The target was a bacterial leucine-rich repeat domain-containing protein.

Target sequence: MKLWIRRICLTAALLSPAGAPAAAFADQAAAAHEPRAAETAAAEALTRLGIPLQRDPEGVVRWIEADQGQFTDEALARLPALRSLEWLEIGGGRVTPAGLAHLQNATALRRLYIHDIDLGANPLPWLSGLPNLEALALRHTGTDGAVLKHLTSKSLTVLNLSGNPVGDNAMEAVARLRQLEVLALADTKVTGAGIASLEGMPRLNELNIMRCDIRDGDLQSFLSMPNLRIVYAEGTPLGDMAVHGIVQRFPMLAIFR

Starting minibinder sequence: RRRRADWRALQEIKRMFIEILDMRQQGDEDPDEVLEELFELLDEYEDDEEFRRFKEAIEKYLE

This is the structural model for those sequences.
Amino acid sequence: MKLWIRRICLTAALLSPAGAPAAAFADQAAAAHEPRAAETAAAEALTRLGIPLQRDPEGVVRWIEADQGQFTDEALARLPALRSLEWLEIGGGRVTPAGLAHLQNATALRRLYIHDIDLGANPLPWLSGLPNLEALALRHTGTDGAVLKHLTSKSLTVLNLSGNPVGDNAMEAVARLRQLEVLALADTKVTGAGIASLEGMPRLNELNIMRCDIRDGDLQSFLSMPNLRIVYAEGTPLGDMAVHGIVQRFPMLAIFR
Amino acid sequence: RRRRADWRALQEIKRMFIEILDMRQQGDEDPDEVLEELFELLDEYEDDEEFRRFKEAIEKYLE
């Protein structure tokens, strides 16, 4: 029996039983603790402001998924009291860079998703204060990549800058994030020259370049990323024959068009 | 809402697919049994647009 069959079956078993493997999918990053009075007051204020809160079994707020424009700078000012907040999504709303600066000590954050909010090219320097950050998405925010110099978390493996005026000049800063596993650049100004800056990225396995100007001559850069496996390339000018030729020679590489 | 649980499931399914790609690079035999299991797992989430799109991308890739 081949080793990879056993490994895949074990992985699938972790996905199948809704109850038993829940520990593999559980959000157990932080130790459970009783809510403090300040956390309770902030959670009540956030609820009155229309912010949806999700709590662990001990009543601690750990997750906020607010993608309907619920946030304002007033609501953001309450977040520092939520000391165990590990998952934050902010989609739309009346949010400014000044309001987001309230996140400067949200050290429990592991996943931060901000989208459909005009932040311009503001560098968001408070990102350097998020040591446990594993995933950052800034989608449709207007960033040019100035935030990249403040991404100092050694835990950061997922970066999504899709829908922004990020160009090739930002890709050297992306390449300094040596631990990065997933990079999404859909609907950006990145070209093959920027992708060439990512050559040698040791852990990058998933790349989204949908609707970027990536051409047949740029495909060689993919072969210089030793762990690259999945490329989303819909809406690029890549030709079918060039992609077929690469995939036939390097079948570990899936390029979706 | 199951966004967090669905996200983790999708990442694990993607990890399964990556292991299949690595086996193909090593010249291992056809993983039909494993691909069938992968598609069965994807079909558990058939109402989710992201899972459907990933399934369709894999199907096109295997053509």

All structures and outcomes were computed, not measured in experiments.

## Trial 1: Positions 20 and 21

Per the model, I20->Y with L21->F probably impaired target recognition severely, so the starting design remained the reference, the best design so far. On the binder's first helix, I20 had made no lasting contact, while L21 had nestled against target R229, M252 and A254. The variant could not be placed reliably, perhaps because an aromatic ring crowded that patch.

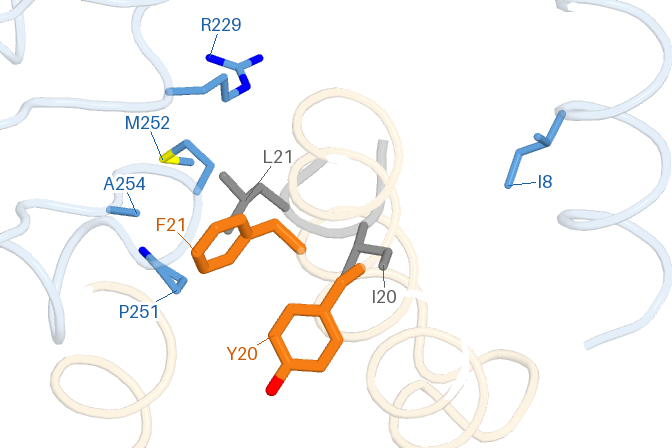
L21->F and I20->Y near target R229, M252 and A254, with old side chains gray, new ones orange and target residues blue. In every panel, a dashed line is a polar contact in that particular model; only those that persist from model to model count as bonds in the text.

## Trial 2: Positions 15 and 57

If tested, R15->Y with A57->M should come out about level with the reference, which was retained. Binder position 15 only grazed the target with either side chain. On the third helix, M57 added target Y232 to alanine's contact with target F256, but binder F54 lost F256, possibly cancelling the gain.

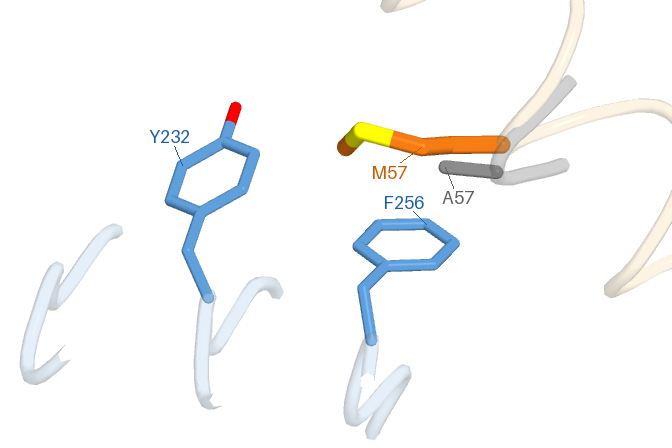
A57->M beside target Y232 and F256.

## Trial 3: Positions 57 and 61

A57->N with Y61->H was predicted to strengthen binding, and this third-helix pair entered the reference. N57 still rested on target F256. H61 kept target V247 and A254 but gave up tyrosine's contact with F256 and its hydrogen bond to the P251 backbone. The binder shifted, and the contacts alone did not explain the gain.

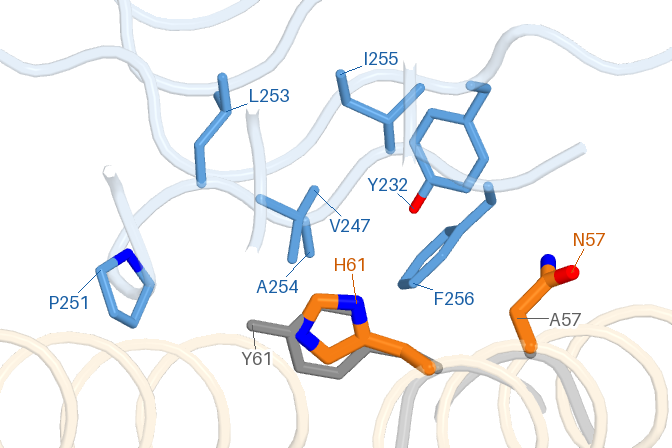
Y61->H and A57->N near target V247, P251, A254 and F256.

## Trial 4: Positions 1, 19 and 33

R1->Q, E19->D and E33->H were expected to leave the binder about as potent as the reference, and were not kept. Binder position 1 stayed at the fringe and 33 outside the interface. D19 met target W4, where glutamate had skimmed I5 and I8, and binder R4 gained a salt bridge to target E65, without net benefit.

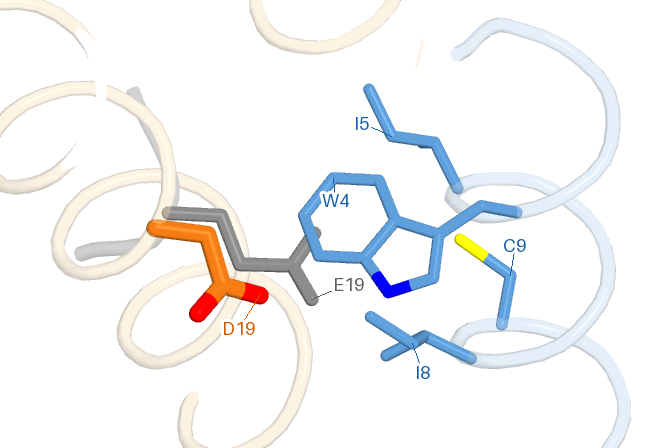
E19->D beside target W4, I5 and I8.

## Trial 5: Positions 37 and 61

E37->W with H61->V was modelled as roughly affinity-neutral, leaving the reference unchanged. On the second helix, W37 reached target C9 where glutamate had lacked a partner. V61 kept target A254 and exchanged V247 for F256, suggesting some latitude at this position.

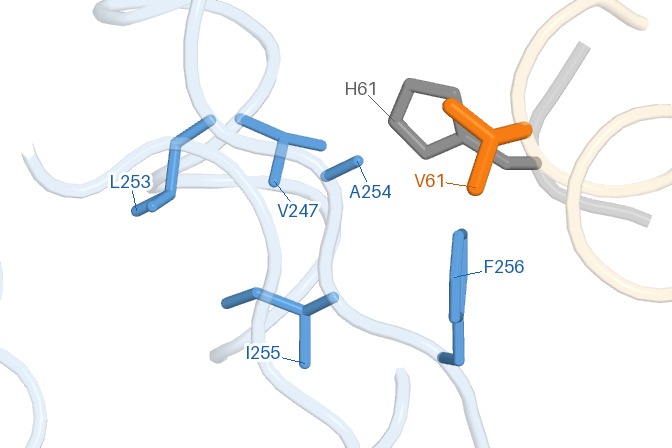
H61->V near target V247, A254 and F256.

## Trial 6: Positions 31, 37 and 58

Per the model, P31->A, E37->Q and I58->K probably damaged recognition badly, and were discarded. No dependable binding mode emerged, although binder P31 and E37 had made no persistent contact and I58 had only brushed target F256. Losing a loop proline or charging a hydrophobic helix position may have disturbed the binder's own fold.

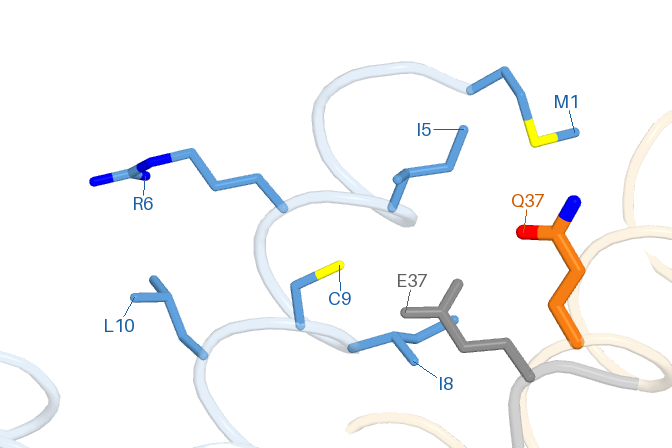
E37->Q near target I5, R6 and C9.

## Trial 7: Positions 17, 25 and 31

F17->R, Q25->G and P31->I should, if tested, fall far behind the reference, and were dropped. Binder F17 had covered target I230, A254 and F256, while Q25 had hydrogen-bonded to the target's M252 backbone. The variant's placement was uncertain. A charge on that hydrophobic patch was a plausible cause, though the helix glycine or lost proline could have contributed.

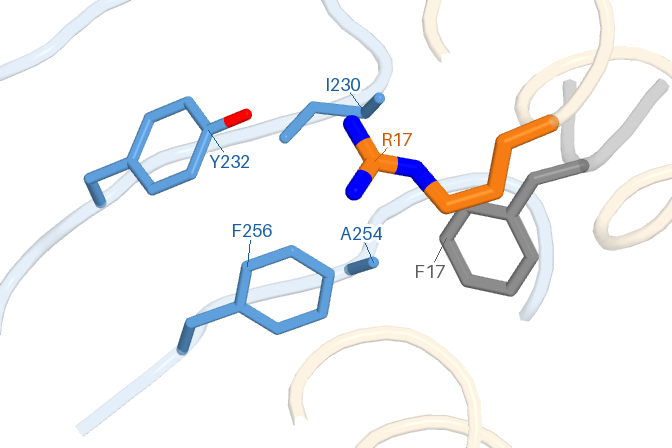
F17->R with target I230, Y232, A254 and F256.

## Trial 8: Positions 18 and 21

I18->V with L21->M was predicted to weaken binding, so the reference stood. The smaller V18 retained target R229 and I230, whereas M21 kept M252 but lost R229 and A254. Branched leucine probably filled this site better than flexible methionine, although neither mutation was tried alone.

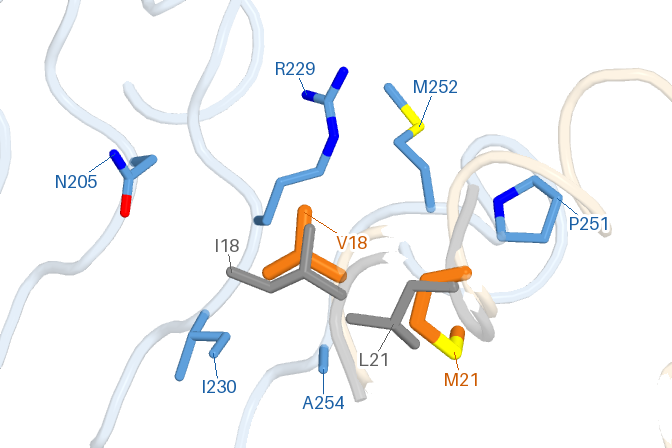
L21->M and I18->V near target R229, I230, M252 and A254.

## Trial 9: Positions 15 and 17

R15->L with F17->M was expected to render the binder far less potent than the reference, and was rejected. Binder position 15 went from skimming target A12 to lying against N205 and R229, while M17 held none of phenylalanine's contacts. In the shifted complex, binder K14 lost its hydrogen bond to target Y232 and binder H61 left target V247, suggesting that the ring had helped seat the binder.

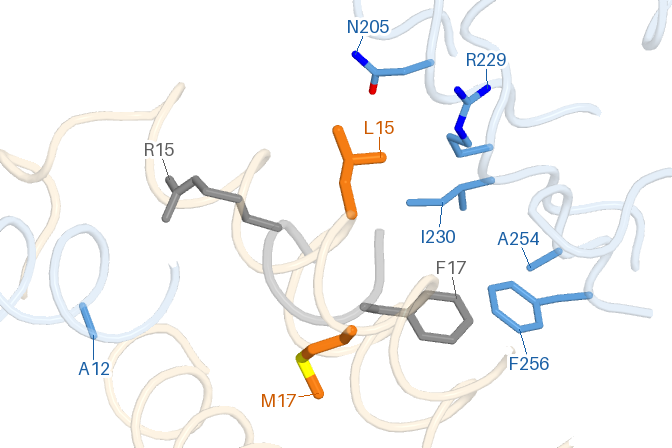
R15->L and F17->M near target N205, R229, I230 and F256.

## Trial 10: Positions 17 and 60

F17->I with K60->F was computed to be strongly affinity-reducing and was set aside, with no credible complex found. Isoleucine may have been too short to span target I230, A254 and F256. However, the pair also removed binder K60, which had hydrogen-bonded to the backbone of target R257.

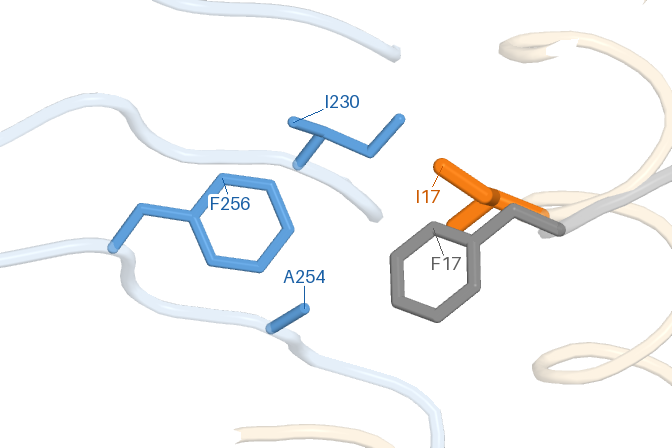
F17->I beside target I230, A254 and F256.

## Trial 11: Positions 7 and 25

Per the model, W7->Y with Q25->Y probably left recognition intact, and the reference was unchanged. Y7 preserved tryptophan's contacts with target W87 and R111 and added a hydrogen bond to R111. At the first helix's other end, Y25 lay against target P251 and M252 but lacked glutamine's hydrogen bond, so the effects may have balanced.

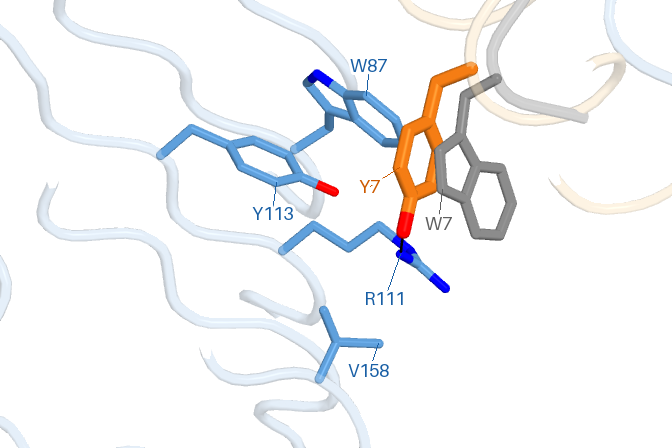
W7->Y beside target W87, R111 and Y113.

## Trial 12: Positions 19, 21 and 58

If tested, E19->Y, L21->Y and I58->Q should trail the reference by a wide margin, and none was kept. The variant had no trustworthy placement. Binder E19 and I58 had been marginal contacts, whereas L21 had sat against target R229, M252 and A254. As in trial 1, an aromatic at 21 may have been too bulky, though other mutations again accompanied it.

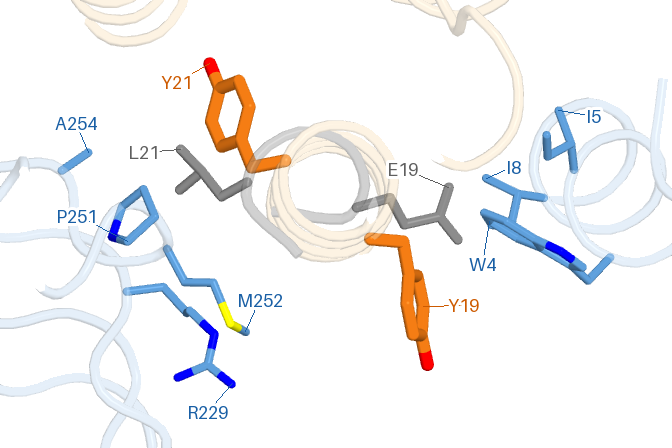
L21->Y and E19->Y near target I5, I8, R229 and M252.

## Trial 13: Positions 5, 22 and 37

A5->G, D22->N and E37->D were predicted to leave binding essentially unchanged, and were not adopted. Binder positions 5 and 37 stayed out of the interface. N22 replaced the salt bridge to target R229 with a hydrogen bond, suggesting that a neutral polar partner sufficed.

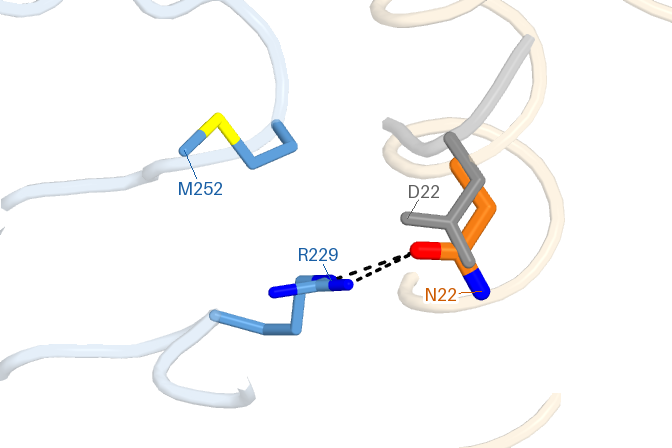
D22->N beside target R229 and M252.

## Trial 14: Positions 7 and 11

W7->R with Q11->E was expected to make the binder more potent, and both first-helix mutations joined the reference. W7 had leaned on target W87 and R111. R7 kept W87, reached Y113 and formed a salt bridge with target E89, while the previously unengaged position 11 paired with target R111. Matching both target charges probably explained the gain.

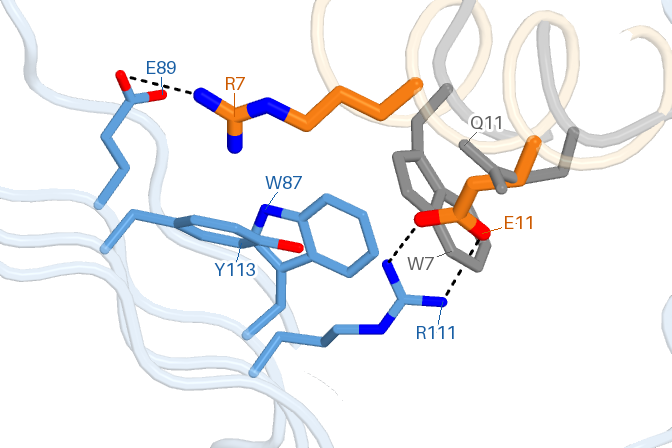
W7->R and Q11->E with target W87, E89, R111 and Y113.

## Trial 15: Positions 9 and 45

A9->V with Y45->K was modelled as about affinity-neutral and was not carried forward. A9 had rested on target L15, while V9 merely brushed L14. K45 lost tyrosine's contact with target P17 and its hydrogen bond to the L15 backbone. These contacts apparently contributed little.

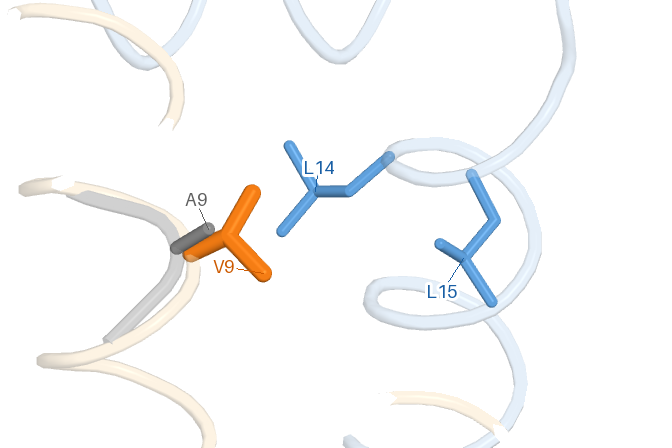
A9->V beside target L14 and L15.

## Trial 16: Positions 2, 8 and 25

Per the model, R2->S, R8->L and Q25->A probably enhanced recognition, and the variant became the reference. Binder R8 had formed a salt bridge with target D27 but sat near the like-charged target R111. L8 gave up the bridge and kept target W87, plausibly relieving repulsion. S2 only grazed target E65, A25 touched target P251 as well as M252, and binder K60 regained its hydrogen bond to target R257. No single mutation could be credited.

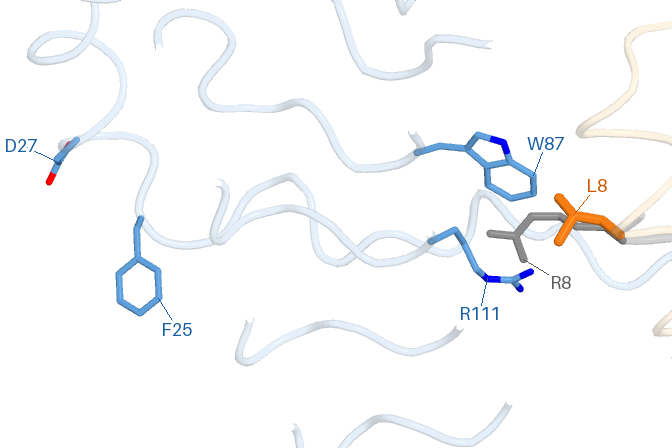
R8->L near target D27, W87 and R111.

## Trial 17: Positions 11, 12 and 53

If tested, E11->W, E12->W and R53->Y should come out behind the reference, which was retained. W11 traded the salt bridge with target R111 for target A12 and the A18 to P21 stretch. Position 12 moved from target L15 to I8, and Y53 met target F256, where arginine had only skimmed M210 and E234. Binder L8, K14 and I18 lost their links to target W87, Y232 and N205, respectively, and the losses apparently outweighed the new packing.

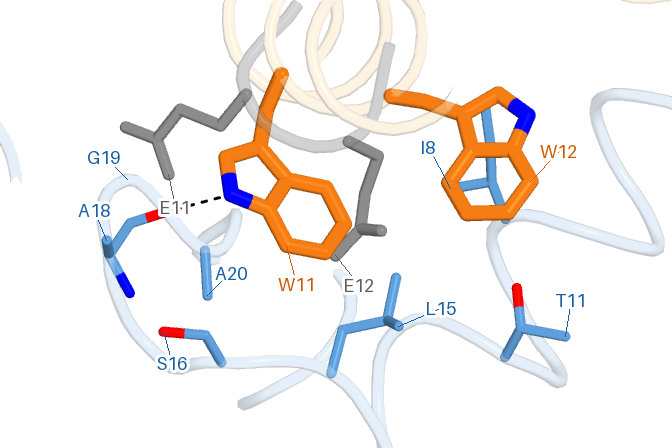
E11->W and E12->W near target I8, L15, A18 and G19.

## The design and its lessons

The best design came from trial 16 and was predicted to bind far better than the start, with a confidently modelled interface. It carried R2->S, W7->R, R8->L, Q11->E, Q25->A, A57->N and Y61->H.

Final sequence: RSRRADRLALEEIKRMFIEILDMRAQGDEDPDEVLEELFELLDEYEDDEEFRRFKENIEKHLE

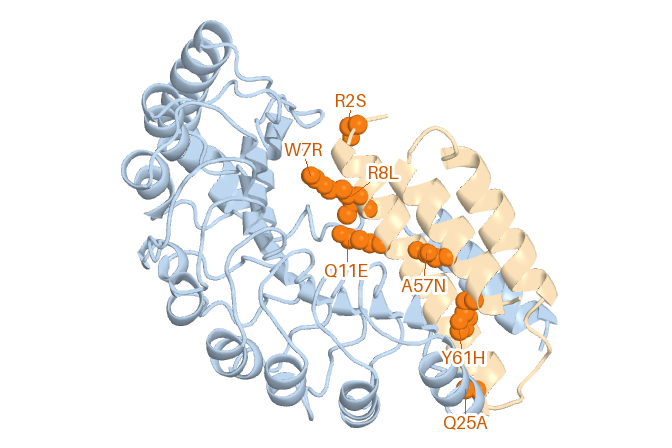
The final complex, with the target pale blue, the binder pale orange and side chains that differ from the start as orange spheres.

The predictions favored a hydrophobic center of binder F17, I18 and L21 over target R229, I230, M252, A254 and F256, flanked by F54, N57 and H61 from the third helix. At its edges, binder K14 paired with target E206 and Y232, binder K60 reached the target backbone, and either aspartate or asparagine at binder position 22 served target R229.

Around target W87, they favored matched charges: binder R3 and R7 facing target E89, binder E11 facing target R111, and an uncharged leucine at binder position 8. Contacts with the target's N-terminal stretch seemed to matter less.

They argued against replacing binder F17 or L21, especially with an aromatic at 21, and against paired tryptophans at 11 and 12. Changes to binder P31 and I58 also appeared only in much poorer variants. Each of these cautions was inferred from mutations made in combination.